Client: The target is the cAMP-binding domain of CRP or a regulatory subunit of cAMP-dependent protein kinases, from Flavobacteriales.

Target sequence: MILNIDDYFLEKTQPIIKEYSKGDVIINEGVISDYFFYLKYGKLAVYNYTDEGKEFLQHKVDAEAFFGEPAVLLEKPFPGSVKVTSDKAEIIKIKRIKFMDFLVTHPEQCLEFTKRIATKAIAKSNTLKNIMFQNPEERILRLFENYKKGNTKEMKINITRNEISQMLGLRIETVIRTIKKMEHRGILKIKNGKVFY

Starting minibinder: SNVTLKEMLDHLKDLEENARNAKAAGDTEAFQIFGVLMRLVIRIYHRMDDQDPDDTDDDYENVRRGERSVRAILGE

Modelled complex:
């Protein structure tokens, strides 16, 4: 069950409640907000612009959800712009200080809010790991090329498997398996546990 | 409002593990998020402990130990 936005919560936090129309921008990329945002009804899109000026959709927000809460918690710029995609949307804006004061006095609400944010952060991290696993060889090759600083001759790569794992965010089993695979394909050589590339 | 001190400590331990995993993975943004969440939960934990402590409970001492561990991870 996500955080319950009821009459008691609204009384304690005294939020700004506003209805928006399709196409309205709630907040732009780069803005640092003093407000948490909750979508009561409607639908939103989170987007950036490409270098060519085209919109790139990051994700959608469906009703009865907070959005952008990590940026507000960290007091950092919003990573994307947010606009309304439904005919109407209701946004509840809660002053950061008021919401934090509410949470520290309401243990159940604090638990649910912090668990939700933690779950989102874990899911994002797992998605990034899955992308990395799909291309671990390319990641390792790039690391070795940077280590060589443009030297085209075969040389000893003085980086341990554990260090590669830590530097690239790959599981050590993945690093070991990938390096052995690269050796079998003749991309690198292994002598006494040391990589030559 | 039925959350116990033990449930808060268990949550802190989960956040601690998540912070350690994020640090090990080099995910600086996730590490910072978990750090802010831990600080928030520690603040509410202190309010709960002040209002209704169980002075005779081994769980109380385990809660204090977990709090010290979280503070060490955060560099406090």
């Amino acid at each position: 069950m996500i955080l319950n936005i009821d009459d008691y919560f609204l009384e304690k936090t005294q939020p700004i409640i506003k209805e928006y129309s399709k196409g309205d921008v709630i907040i732009n990329e780069g803005v640092i907000s003093d407000y948490f945002f909750y979508l009561k009804y409607g639908k939103l899109a989170v987007y950036n612009y490409t270098d060519e000026g085209k919109e790139f959709l990051q994700h959608k927000v469906d009703a009865e959800a907070f959005f952008g809460e990590p940026a507000v918690l960290l007091e950092k710029p919003f990573p994307g712009s947010v606009k309304v995609t439904s005919d109407k949307a209701e946004i509840i804006k809660i002053k950061r200080i008021k919401f934090m004061d509410f949470l520290v006095t309401h243990p159940e609400q604090c638990l649910e809010f912090t668990k939700r944010i933690a779950t989102k952060a874990i899911a994002k991290s797992n998605t990034l790991k899955n992308i990395m696993f799909q291309n671990p060889e390319e990641r390792i090759l790039r690391l070795f090329e940077n280590y060589k600083k443009g030297n085209t001759k075969e040389m000893k790569i003085n980086i341990t498997r554990n260090e590669i794992s830590q530097m690239l965010g790959l599981r050590i089993e993945t690093v070991i398996r990938t390096i052995k695979k690269m050796e079998h394909r003749g991309i690198l050589k292994i002598k006494n546990g040391k990589v030559f590339y | 409002s039925n959350v116990t001190l033990k449930e808060m400590l268990d949550h802190l331990k989960d956040l601690e593990e998540n912070a350690r995993n994020a640090k090990a993975a080099g995910d600086t943004e996730a590490f910072q998020i978990f750090g802010v969440l831990m600080r928030l939960v520690i603040r509410i934990y202190h309010r709960m402990d002040d209002q209704d402590p169980d002075d005779t409970d081994d769980d109380y001492e385990n809660v204090r130990r977990g709090e010290r561990s979280v503070r060490a991870i955060l560099g406090e």

Consultant: All structures and changes in binding discussed here are computed predictions, with no measurement to confirm them.

Client: The first trial is L37Y in the binder. How does it fare?

Consultant: L37, on helix 2, rests against the target's T114, I117 and A118. The variant ranks far worse than the start, which remains the reference, meaning the best design so far. No reliable pose emerges with tyrosine, whose large, polar-tipped ring probably cannot fit where leucine does.

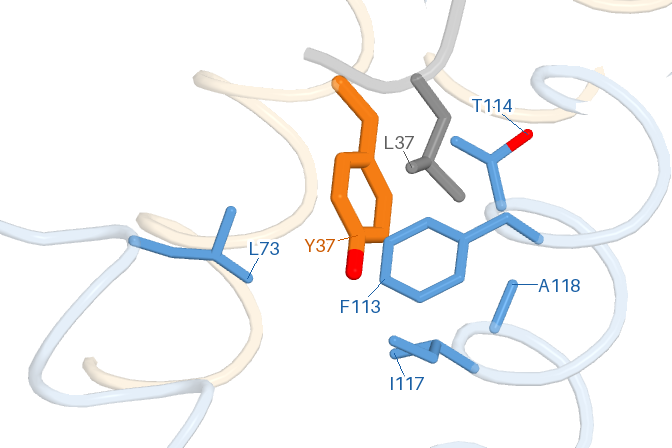
L37Y is shown near target residues L73, F113, T114, I117 and A118, with the old side chain gray, the new one orange and the target's residues blue. Throughout, dashed lines are the polar contacts of just the one model drawn; the description keeps to bonds found in a majority of the models.

Client: What about L15V?

Consultant: L15, on helix 1, only grazes the target's A118. Valine is far inferior by the score, and the binder cannot be placed with confidence. Leucine may support the binder's own fold, which a shorter side chain less suited to helices could unsettle.

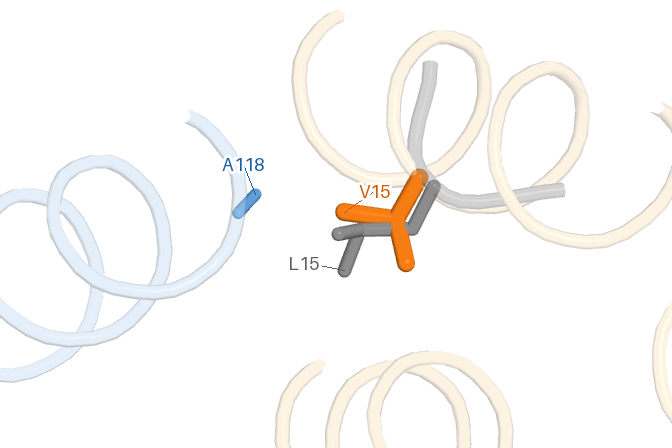
L15V appears beside target A118, with the variant laid onto the earlier design's pose.

Client: And F34W together with L40V?

Consultant: Both sit on helix 2, where F34 meets the target's A118, A121 and I122, and L40 meets its M100, L103 and C110. The pair ranks far worse. W34 keeps the same partners, but V40 reaches only M100, and the binder's N18 loses target I122. Lost hydrophobic packing at position 40 is a plausible cause, though the bulkier tryptophan could also contribute.

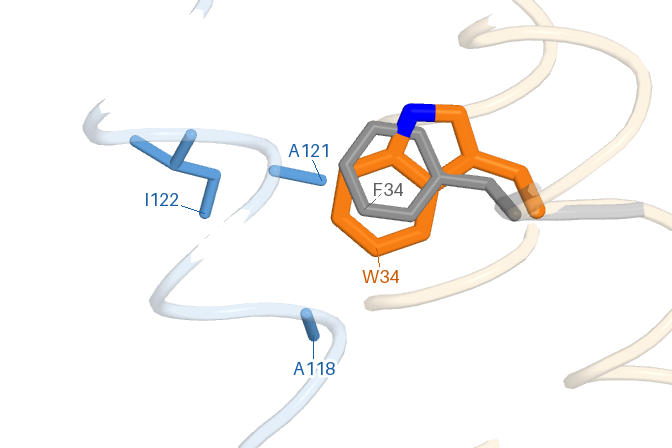
F34W is drawn with target residues A118, A121 and I122.

Client: How does I44T do?

Consultant: I44, further along helix 2, touches the target's V104, P107 and C110. This swap ranks far better and becomes the reference. Threonine keeps those neighbors, while the binder's R43 gains a salt bridge to target D101. The smaller side chain may relieve crowding and let the helix settle into that pairing.

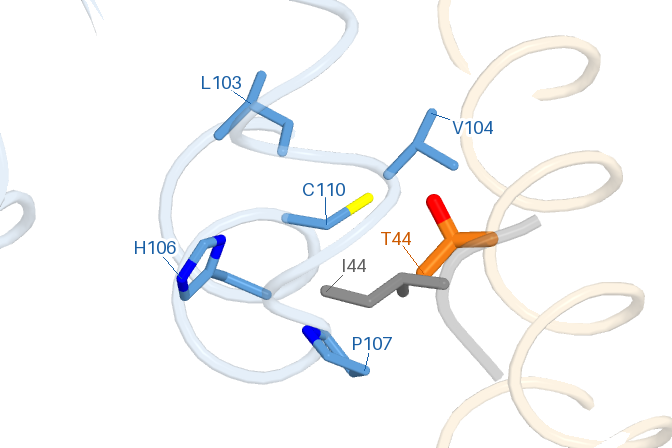
I44T is shown among target residues L103, V104, H106, P107 and C110.

Client: With T44 in place, what does I33F do?

Consultant: In the reference, I33 on helix 2 lies against the target's P70 and L74. The result is about level, so isoleucine stays. The ring touches target P70, L73, I117 and A121, but the binder loses D27's hydrogen bond to target S125, E29's salt bridge to target K124 and Q32's contact with target L74. The gains and losses seem to cancel.

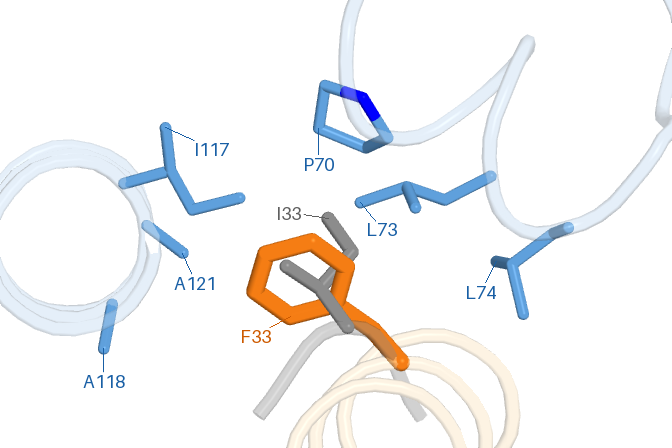
I33F appears with target residues P70, L73, L74, I117, A118 and A121.

Client: What happens when L37F comes with L40K?

Consultant: L37 sits against the target's T114, I117 and A118, and L40 against its M100, L103 and C110. By the score, the combination is far inferior to the reference, and it has no dependable pose. A ring at 37 may crowd the site, as suspected for tyrosine, and lysine would bring a charge into a nonpolar patch. Either could be responsible.

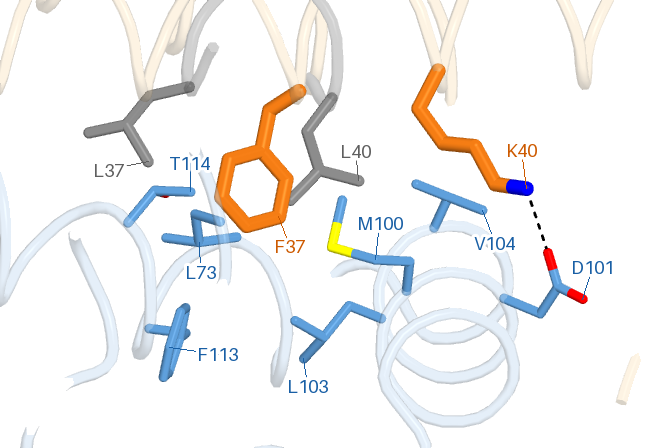
L37F and L40K are drawn with target residues including L73, M100, L103 and T114.

Client: And the swap R47P?

Consultant: R47, late in helix 2, contacts the target's V104 and T105. Proline ranks worse and is dropped. It makes no lasting target contact, and the binder's R43 and M48 lose target D101 and P107, respectively. Proline lacks the backbone hydrogen that a helix needs for its hydrogen bonds, so it probably distorts this turn.

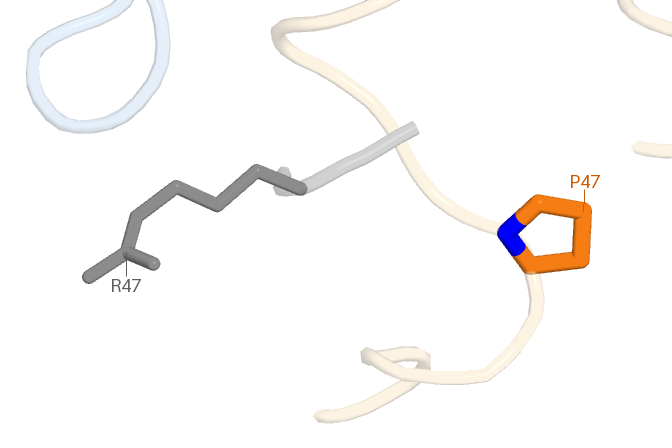
R47P is shown with the old binder laid onto the new pose and no target residue close enough to draw.

Client: What about M48F, next door?

Consultant: M48, on helix 2, leans on the target's P107. The ranking hardly moves, and methionine stays. F48 still meets P107, as the binder's R47 now does, but its V36, L40 and V41 lose target L73, C110 and T114, respectively. The ring may shift the helix, trading contact in one place for contact in another.

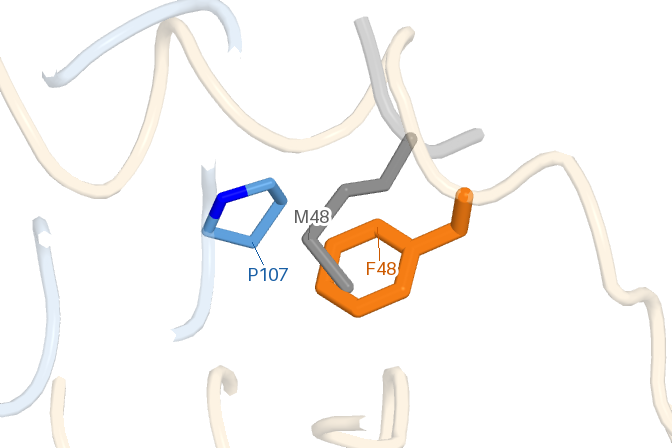
M48F appears beside target P107.

Client: How do A25Y and I33F fare together?

Consultant: A25, on helix 1, just brushes the target's K129, while I33 touches its P70 and L74. The pair roughly ties with the reference, and neither is kept. Y25 rests on K129, and F33 spreads over target P70, L73, L74, I117 and A121. The binder's D27, E29 and Q32 lose the same contacts as with I33F alone, which may again offset the added packing.

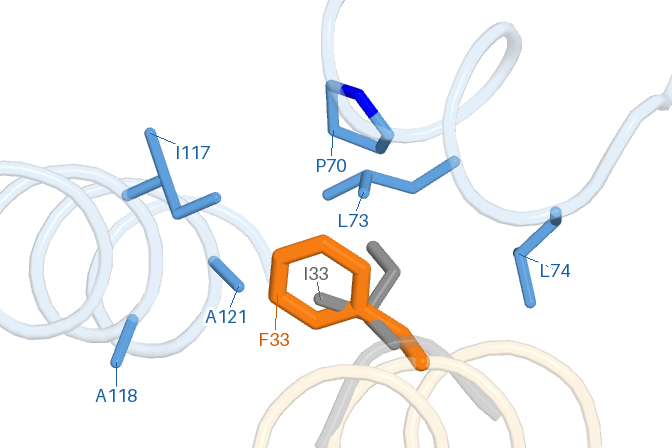
I33F is drawn among target residues P70, L73, L74, I117, A118 and A121.

Client: What does R47Y do?

Consultant: R47 still lies against the target's V104 and T105. Tyrosine is superior by the score and joins T44 in the reference. It keeps both contacts and adds target P107. Aromatic rings often stack well on proline, and tyrosine can maintain the helical backbone, which may explain why it helps where R47P hurts.

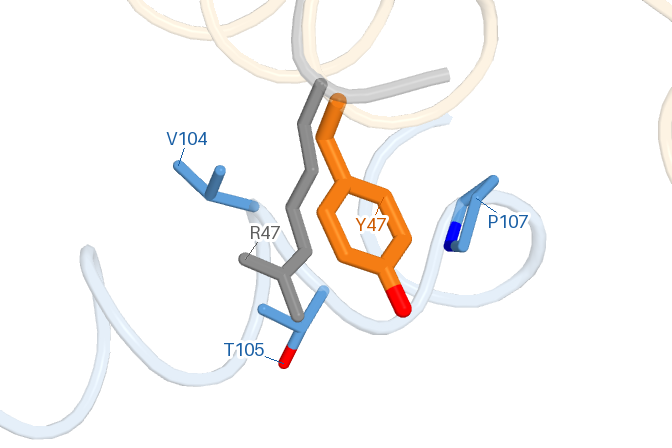
R47Y is shown with target residues V104, T105 and P107.

Client: And L15G?

Consultant: L15 has only its glancing contact with target A118. Glycine ranks far worse than the reference and yields no trustworthy pose. Since valine fares similarly, leucine's bulk and preference for helices probably help hold the binder in shape, a role its target contacts would not reveal.

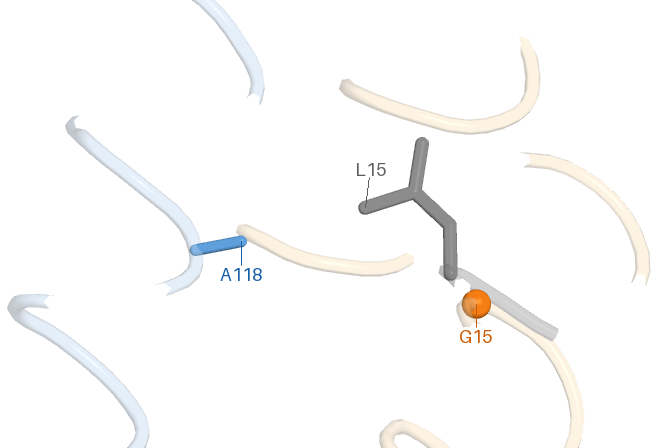
L15G appears near target A118, with the variant superimposed on the earlier design's pose.

Client: How about E17Q with D55A?

Consultant: Neither E17 on helix 1 nor D55 in a loop is in regular contact with the target. The pair ranks better, and both swaps enter the reference. The new residues make no regular contact either, so the interface does not explain the gain. Removing two negative charges might help, but neither swap can be credited alone.

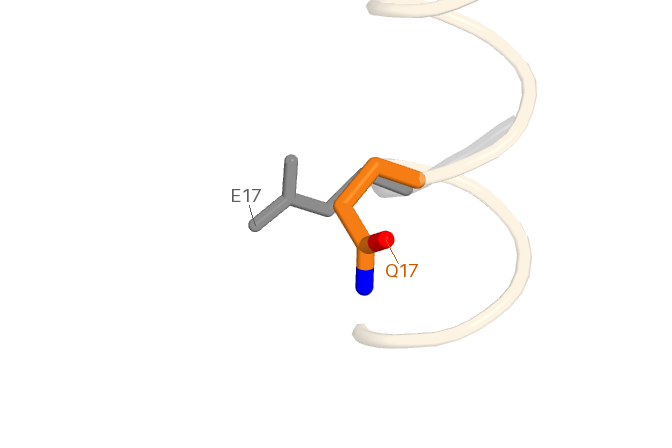
E17Q is shown with no target residue near enough to draw.

Client: What comes of S1N?

Consultant: S1, in the binder's opening loop, scarcely reaches the target's E108. Asparagine ranks about the same, so serine stays. N1 forms a backbone hydrogen bond with E108, but an exposed bond at a flexible chain end probably adds little.

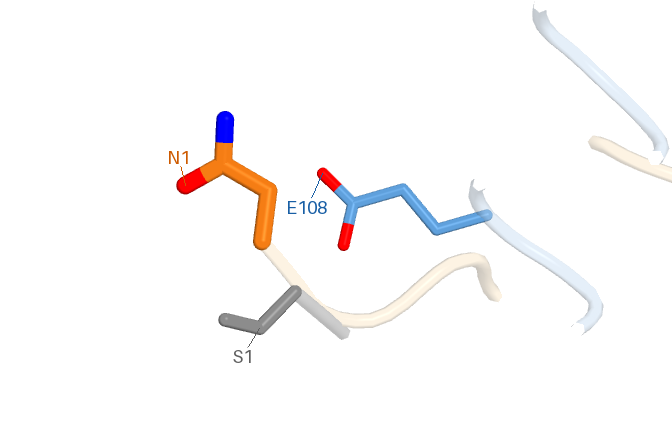
S1N is drawn beside target E108.

Client: And S69R?

Consultant: S69, on helix 3, has no consistent partner on the target. The variant is neither superior nor inferior by the score, and the reference stands. Arginine finds no partner either, which suggests that this position has little bearing on the interface.

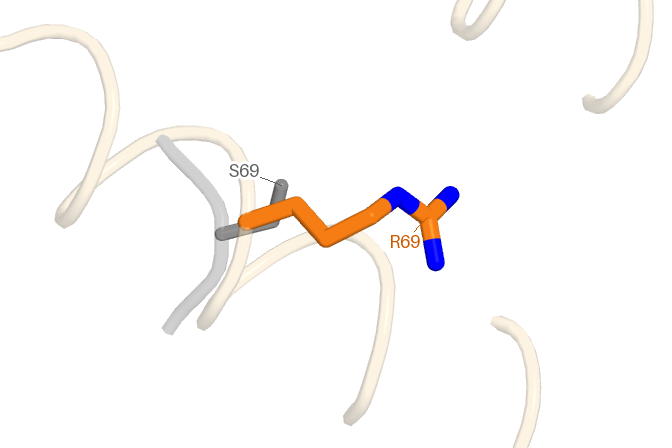
S69R appears with no target residue within drawing range.

Client: What does Q32F change?

Consultant: Q32, on helix 2, touches the target's L74 and hydrogen-bonds to its K76. The ranking is essentially unchanged, and glutamine stays. Phenylalanine loses that bond and only skims L74, so these contacts appear dispensable.

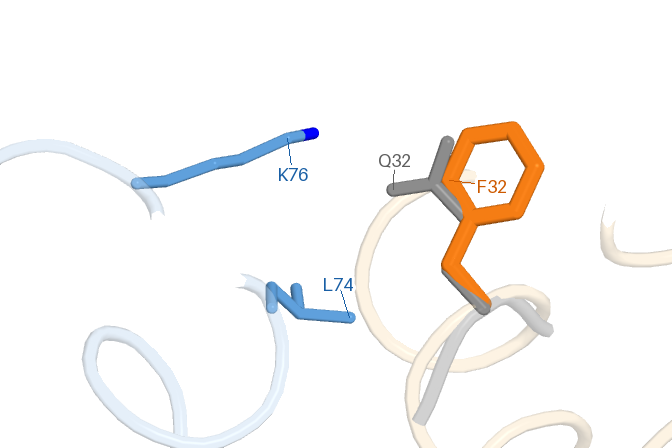
Q32F is shown with target residues L74 and K76.

Client: Which design is best overall?

Consultant: The one carrying E17Q, I44T, R47Y and D55A. It ranks far better than the start, and its interface is predicted with confidence.

Its sequence: SNVTLKEMLDHLKDLEQNARNAKAAGDTEAFQIFGVLMRLVIRTYHYMDDQDPDATDDDYENVRRGERSVRAILGE

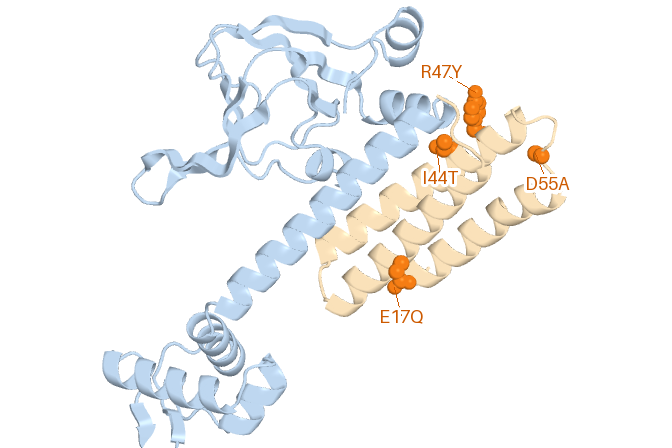
The whole final complex is shown with the target pale blue, the binder pale orange and the side chains that differ from the start as orange spheres.

Client: So what does this target want from a binder?

Consultant: The predictions favor a largely nonpolar face on helix 2. The binder's I33 and V36 cover target P70, L73 and L74, while F34 and L37 lie along the target helix from T114 to I122, and L40 meets target M100 and C110. Leucine is the best-ranked choice tried at 37 and 40. Near target V104 and P107, the preference is for a small threonine over isoleucine at binder position 44, and for an aromatic tyrosine at 47.

Alongside that face, the binder's V3, M8 and H11 gather around target L111. Modelled polar links run from binder D27, E29 and R43 to target S125, K124 and D101, though no trial swaps those residues. Away from the interface, the predictions favor keeping L15 and taking E17Q and D55A as a pair.

They argue against shrinking L15, placing tyrosine at 37 or putting proline at 47, and against the pairs F34W with L40V and L37F with L40K. Phenylalanine at 32, 33 or 48 brings no expected gain in binding, so judge a larger side chain by the contacts it displaces as well as those it adds.